# Nanobody edits at a mixed hydrophobic and charged site on HigB-2

This site on the bacterial toxin HigB-2 posed a problem of mixed chemistry. Hydrophobic side chains on its strands and helices lay among acidic and basic ones, so a binder had to cover nonpolar surface while also accommodating charges.

Target sequence: MIVFRVFIELPSFLKSWTKIGLSEEDLWELEDFLAENPESGDTVAGTGGLRKIRWAAKGRGKRGGARVCYVDFVRREKLYSIAAYSKNEKSDISPEEKAQIKKLIDQLK

Starting nanobody: QVQLQESGGGLVQAGGSLRLSCAASGSISVFLVMGWYRQAPGKQRELVAHSRRSGRAGYADSVKGRFTISRDNAKNTVYLQMNSLKPEDTAVYYCNAIEPGGAFSVNEYWGQGTQVTVSS

Structure prediction before any mutation:
Amino acid sequence: MIVFRVFIELPSFLKSWTKIGLSEEDLWELEDFLAENPESGDTVAGTGGLRKIRWAAKGRGKRGGARVCYVDFVRREKLYSIAAYSKNEKSDISPEEKAQIKKLIDQLK
Amino acid sequence: QVQLQESGGGLVQAGGSLRLSCAASGSISVFLVMGWYRQAPGKQRELVAHSRRSGRAGYADSVKGRFTISRDNAKNTVYLQMNSLKPEDTAVYYCNAIEPGGAFSVNEYWGQGTQVTVSS
């Protein structure tokens, strides 16, 4: 079920998105996918609702792969794109980052 | 302290138009998103329209083609042009804005609301 929502990209997410080499059009593709599939990402333990998804932009080959961390607040009609990284950069968000993200998610609930 | 002030609400006949304004004051920053929500009597507050810092806008299906959101970043102001108004658009309209904090932090603000009443 698709629920109308605003997508909010944190500045750190946008910076990383660009650093990975992904465009604004690639971001729109991701957002369209998440609008139809908001629960496709796996929950990240200890964060209070963060999800992580492996995502590949159409037409980008191997360079189009990203790990995207987001949280979807259905009743507030907001989806926050919190972090992005490539597998070449790191395998997962750090425990320190998870703690910071949990504080944010608790604030937004 | 940021404060959001709505204006432009009122009474209008069906088919008419109104333009809402929401001005931000206080600690001035560039918002990640500004938008409009509305709440009709007996209903939950719902998202109507939003405008991102990039200028990208989005609309609820019920208002697409009739409402237009615009943003003046120099004035930290968002506008909602509402055309072809219908009685079901009657609601209190609330301005909402989100600004960045630290790396994983945001601040969210709400206005006090402005009444829009559309008579048949």

Residues were numbered sequentially along each chain, not by an antibody scheme. All structures were computed, and every binding outcome is a prediction from a modeled interface, not a measurement.

Initially, binder Leu47, His50 and Ala60 lay against target Phe4, while Tyr37, Asn96 and Glu108 made polar contacts with target Lys78. CDR2 arginines paired with target glutamates, and Phe104 in CDR3 reached a target helix. Each trial was built on and compared with the best design so far, called the reference.

## CDR3 and its neighbors along the target strands

Trial 1 combined Arg52Asn, Phe104Ile and Ser105Val, and the variant was predicted to bind about as well as the reference. Asn52 gave up salt bridges to target Glu9 and Glu31, and Ile104 traded most of the old packing for target Leu10. New bonds elsewhere, including binder Arg56 to target Asp32, may have compensated. The starting design remained the reference.

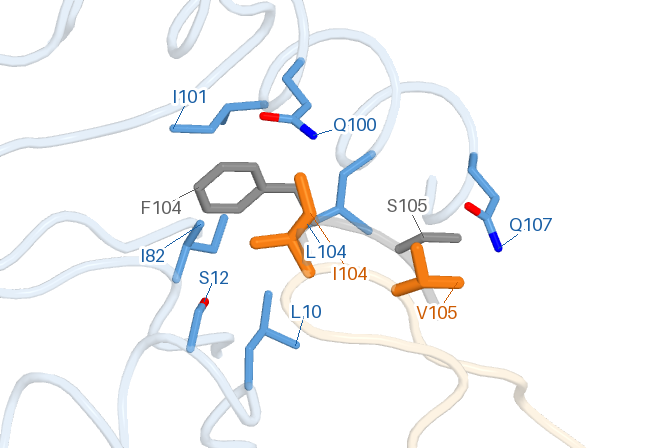
Phe104Ile and Ser105Val near target Leu10, Gln100 and Leu104, with old side chains gray, new ones orange and target residues blue. Dashes in these pictures mark polar contacts in a single prediction; the text follows the consensus of the predictions, so the two can differ.

Trial 2 introduced His50Phe, Tyr59Trp and Val106Glu; next to the reference, predicted binding was worse. Phe50 still rested on target Phe4 and Val6, and Trp59 stayed peripheral. Glu106 exchanged a backbone hydrogen bond to target Gln107 for a bond to Tyr80, possibly at the cost of placing a charge among nonpolar residues.

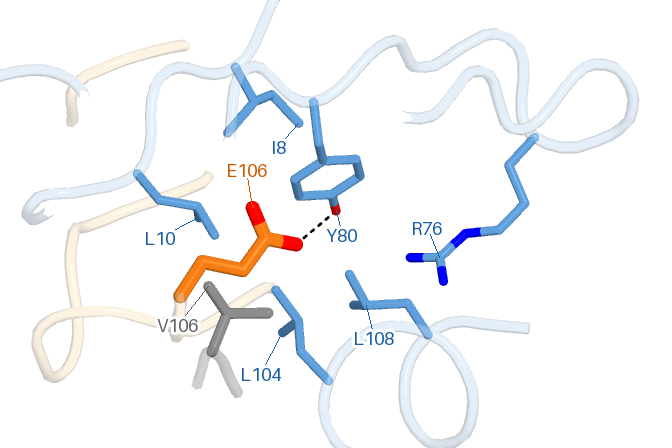
Val106Glu beside target Leu10, Tyr80 and Leu104.

In trial 3, Gly58Val, Asn96Ser and Phe104Leu reduced predicted binding. Val58 gained packing against target Phe4, but Leu104 only grazed its surroundings. The shorter Ser96 no longer reached target Lys78, and binder Tyr37 also lost that partner, suggesting that the polar cluster had loosened.

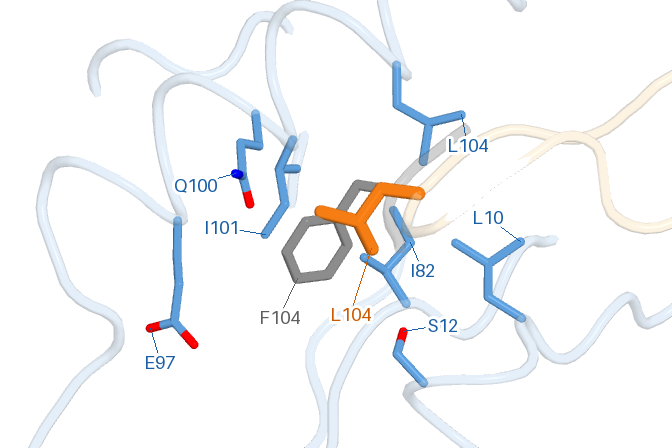
Phe104Leu with target Ile82, Gln100 and Ile101.

Trial 4 paired Arg56Met with Ile98Tyr, and of the two designs the reference was the better predicted binder. Met56 kept contact with target Trp28 but lost the Glu31 salt bridge. Tyr98 hydrogen-bonded to target Lys78 while binder Tyr37 and Asn96 ceased to, so the larger ring may have displaced established partners.

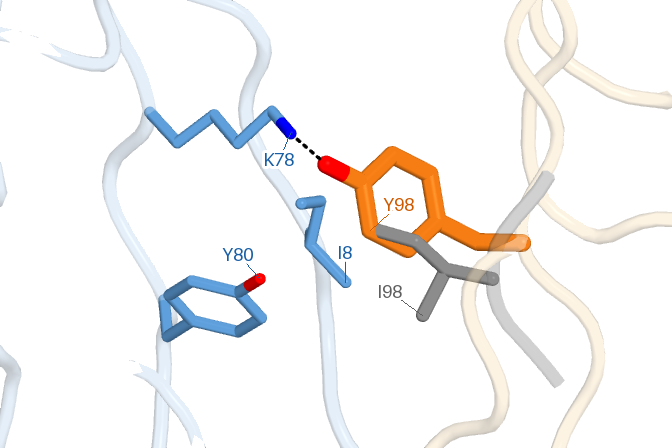
Ile98Tyr with target Ile8, Lys78 and Tyr80.

Trial 5 applied Val33Leu, Phe104Leu and Glu108Tyr; predicted binding was greatly diminished. Leu33 added contact with target Val6, but Leu104 retained only target Gln100, and binder Leu47 and Ala60 lost contacts. Tyr108 bonded to target Tyr80 instead of pairing with Lys78, and removing that countercharge plausibly contributed.

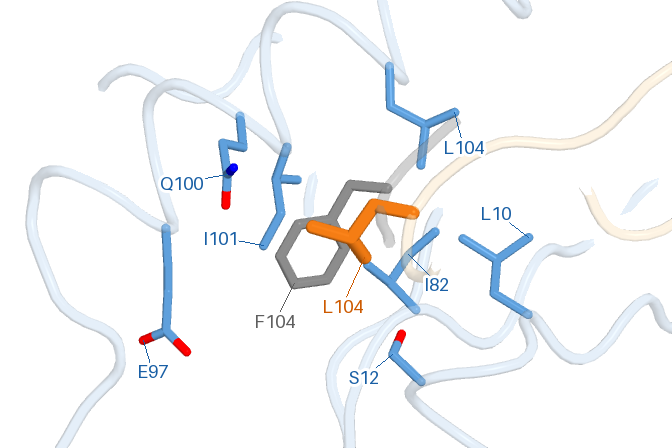
Phe104Leu among target Ile82, Glu97, Gln100 and Ile101.

## The CDR3 tip and the CDR2 face

Trial 6 made Tyr59Asp, Ala103Pro and Ser105Tyr, and the modeled binding was neither stronger nor weaker. Pro103 preserved the backbone hydrogen bond to target Ser12, Tyr105 leaned on target Gln107, and Asp59 remained marginal. With the main contacts intact, these substitutions appeared to be tolerated.

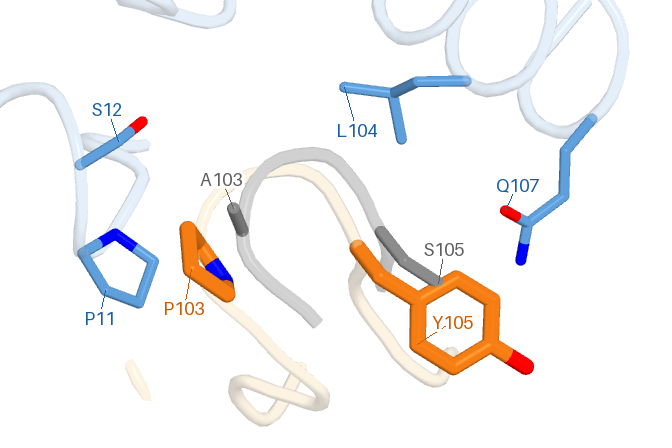
Ala103Pro and Ser105Tyr near target Ser12 and Gln107.

Trial 7, with Leu32Arg, His50Trp and Ala103Asn, gave a variant predicted to bind worse. The nanobody adopted a different pose, in which Arg32 paired with target Glu9, Trp50 lay against target Ile2, Val3 and Phe4, and Asn103 lost target Ser12. The bulky indole may not have fitted the original arrangement, although any of the edits could have driven the shift.

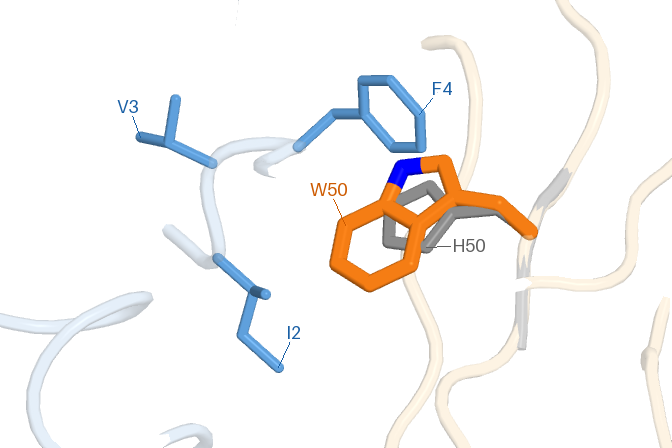
His50Trp with target Ile2, Val3 and Phe4, the old binder laid onto the new pose.

Trial 8 introduced Tyr59Phe and Ser105Ala; next to the reference, predicted binding was better. Each edit removed a hydroxyl from a residue that only brushed the target, at Phe4 and Leu104 respectively. Binder Leu32 gained packing on target Ile8, but the contacts offered little further explanation. This variant became the reference.

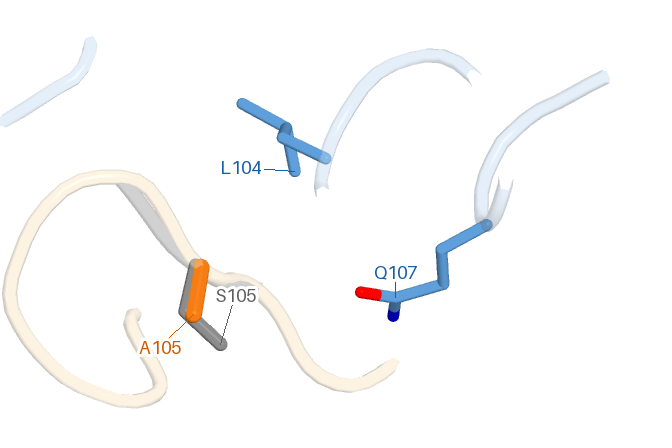
Ser105Ala near target Leu104 and Gln107.

In trial 9, Arg56Leu and Phe59Leu did not appreciably alter predicted binding. Leu56 stayed against target Trp28 without the Glu31 salt bridge, and Leu59 remained at the margin. The charge at binder position 56 therefore seemed dispensable. Neither edit was kept.

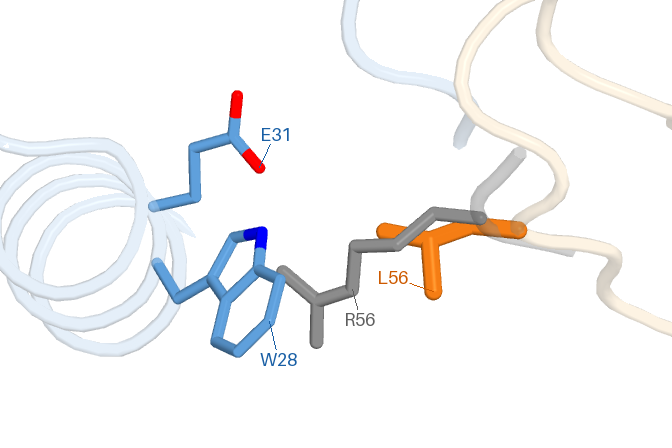
Arg56Leu with target Trp28 and Glu31.

Trial 10 combined Arg52Ser, Phe104Leu and Ala105Gly, and neither the variant nor the reference was the better predicted binder. Ser52 made no steady contact, Leu104 held only target Gln100, and Gly105 stayed peripheral. New bonds from binder His50 to the target Arg5 backbone, and from Arg56 to target Trp28 and Asp32, may have offset the losses. The reference was unchanged.

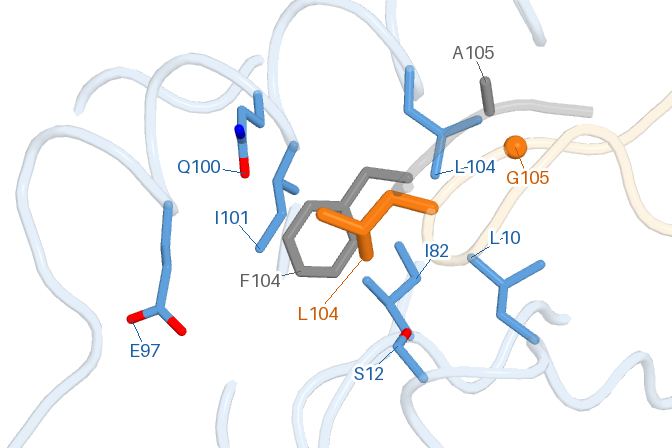
Phe104Leu and Ala105Gly near target Leu10, Gln100 and Leu104.

## CDR1 and the loops around it

Trial 11 applied Val33Tyr, Gly58Ala and Phe59Tyr; predicted binding was enhanced. Tyr33 kept the contacts with target Val6 and Ile8 and extended to Lys78, which binder Ile98 ceased to pack against. An aromatic ring can shelter the aliphatic stem of a lysine, a plausible source of the gain since positions 58 and 59 still only skimmed target Phe4. All three edits were carried forward, restoring the original Tyr59.

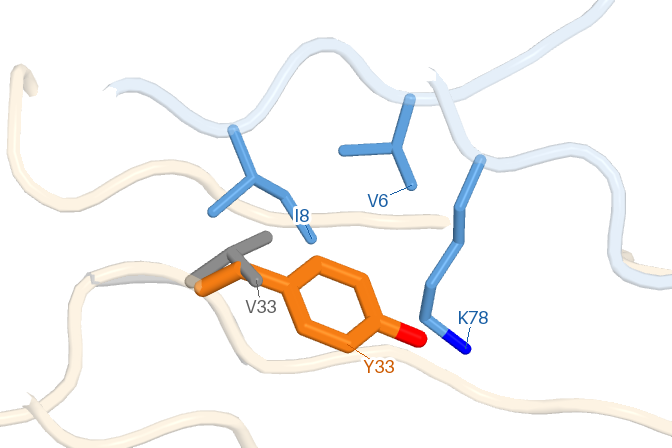
Val33Tyr with target Val6, Ile8 and Lys78.

Trial 12 made Arg52Ser, Ala103Glu and Phe104Met, and the modeled binding was stronger. As Ser52 released target Glu9, neighboring binder Arg53 took up that salt bridge and packed against target Leu14. Glu103 added a backbone-to-backbone bond with target Ser12. Flexible Met104 retained target Ile82, Gln100 and Ile101, more of that patch than leucine or isoleucine had held. Some contacts lapsed, including binder Tyr33 with target Ile8, and no edit could be credited alone. This variant became the reference.

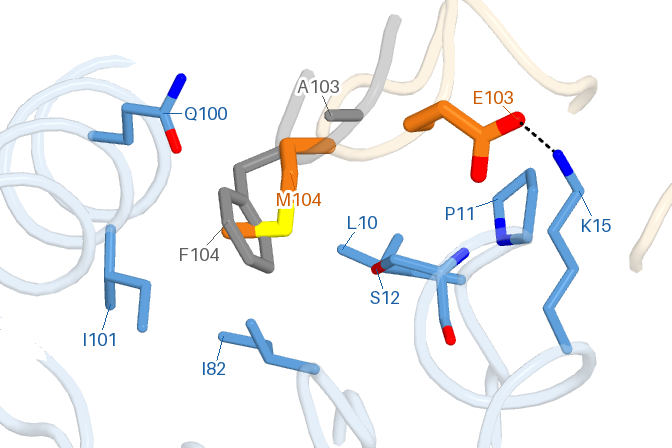
Phe104Met and Ala103Glu with target Ser12, Lys15, Ile82 and Ile101.

Trial 13, with Leu32Gly, Tyr33Phe and Glu103Arg, gave a variant predicted to bind far worse. Gly32 lost target Ile8, though Phe33 packed there and Arg103 kept the bonds to target Ser12. The contacts explained little of so large a drop. The missing leucine, the missing hydroxyl or a positive charge near target Lys15 could each have contributed.

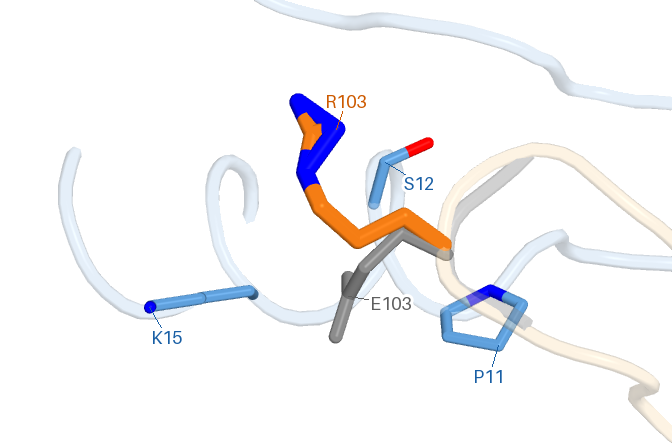
Glu103Arg near target Pro11, Ser12 and Lys15.

Trial 14 introduced Tyr33Thr and Glu108Gln; next to the reference, predicted binding was much weaker. Both edits affected target Lys78. Thr33 was too short to cover it, neutral Gln108 offered a hydrogen bond in place of a salt bridge, and binder Tyr37 let go as well. The lysine was probably left poorly compensated.

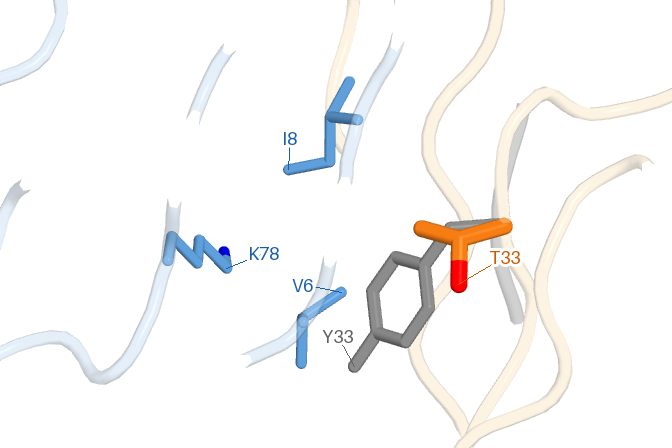
Tyr33Thr with target Val6, Ile8 and Lys78.

In trial 15, Tyr59His, Asn96Gly and Val106Tyr sharply reduced predicted binding. His59 remained marginal, and Tyr106 made no steady contact. Gly96 could not hydrogen-bond to target Lys78, and binder Tyr33 lost its packing there. As in trial 3, replacing Asn96 coincided with wider disruption around the lysine.

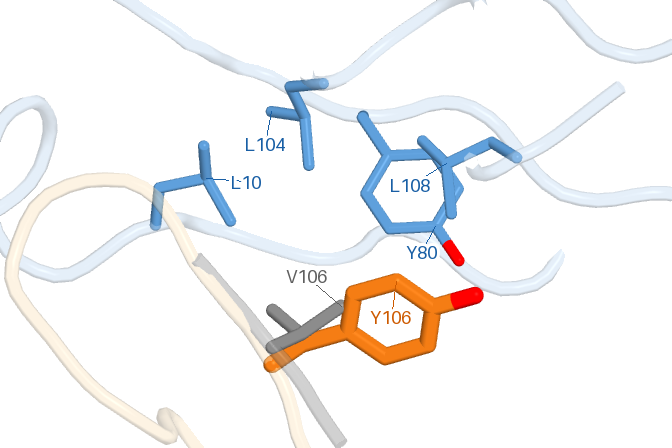
Val106Tyr near target Leu10, Tyr80 and Leu108.

Trial 16 combined Ser54Gly, Ala58Leu and Gly102Lys, and the reference was by far the better predicted binder. Leu58 gained no real packing on target Phe4, while Gly54 and Lys102 lost their slight contacts. Binder Glu103 also lost its bonds to target Ser12, suggesting that the loop needed the backbone freedom of glycine at position 102.

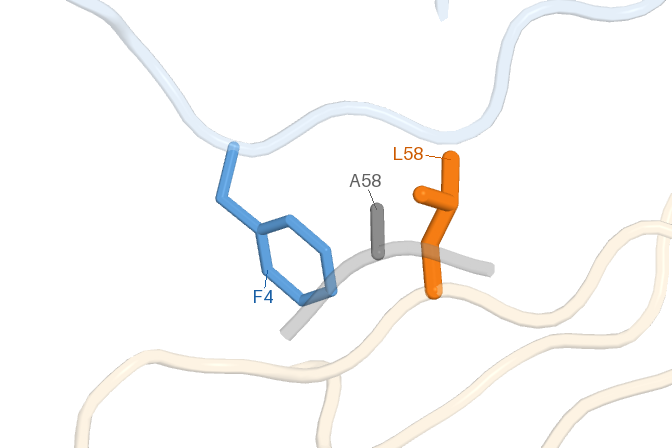
Ala58Leu beside target Phe4.

## The complete interface

The best design came from trial 12 and was predicted to bind far better than the start, with a confidently modeled interface. It carried Val33Tyr, Arg52Ser, Gly58Ala, Ala103Glu, Phe104Met and Ser105Ala.

Final sequence: QVQLQESGGGLVQAGGSLRLSCAASGSISVFLYMGWYRQAPGKQRELVAHSSRSGRAAYADSVKGRFTISRDNAKNTVYLQMNSLKPEDTAVYYCNAIEPGGEMAVNEYWGQGTQVTVSS

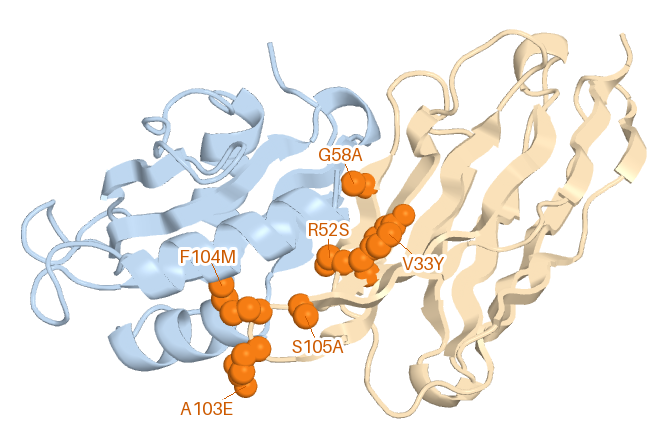
The final complex, with the target pale blue, the binder pale orange and side chains differing from the start as orange spheres.

Although no edit was tested alone, the predictions most consistently favored surrounding target Lys78 with an acid at binder position 108, hydrogen-bonding Tyr37 and Asn96, and packing from Tyr33 and Ile98. Every variant that removed one of the lysine's original polar partners had weaker predicted binding.

On the nonpolar surface, the predictions favored Leu47 and His50 over target Phe4 and Val6, Leu32 against target Ile8, and methionine or phenylalanine at position 104 reaching target Ile82 and Ile101. They also favored retaining Gly102 and the backbone bonds from position 103 to target Ser12. The CDR2 salt bridges at positions 52 and 56 appeared replaceable, and position 59 tolerated varied side chains.

The changes to avoid, judged from the combinations tried, were neutralizing Glu108, shortening Asn96, enlarging positions 50, 58 or 98 substantially, and placing positive charges at the CDR3 tip.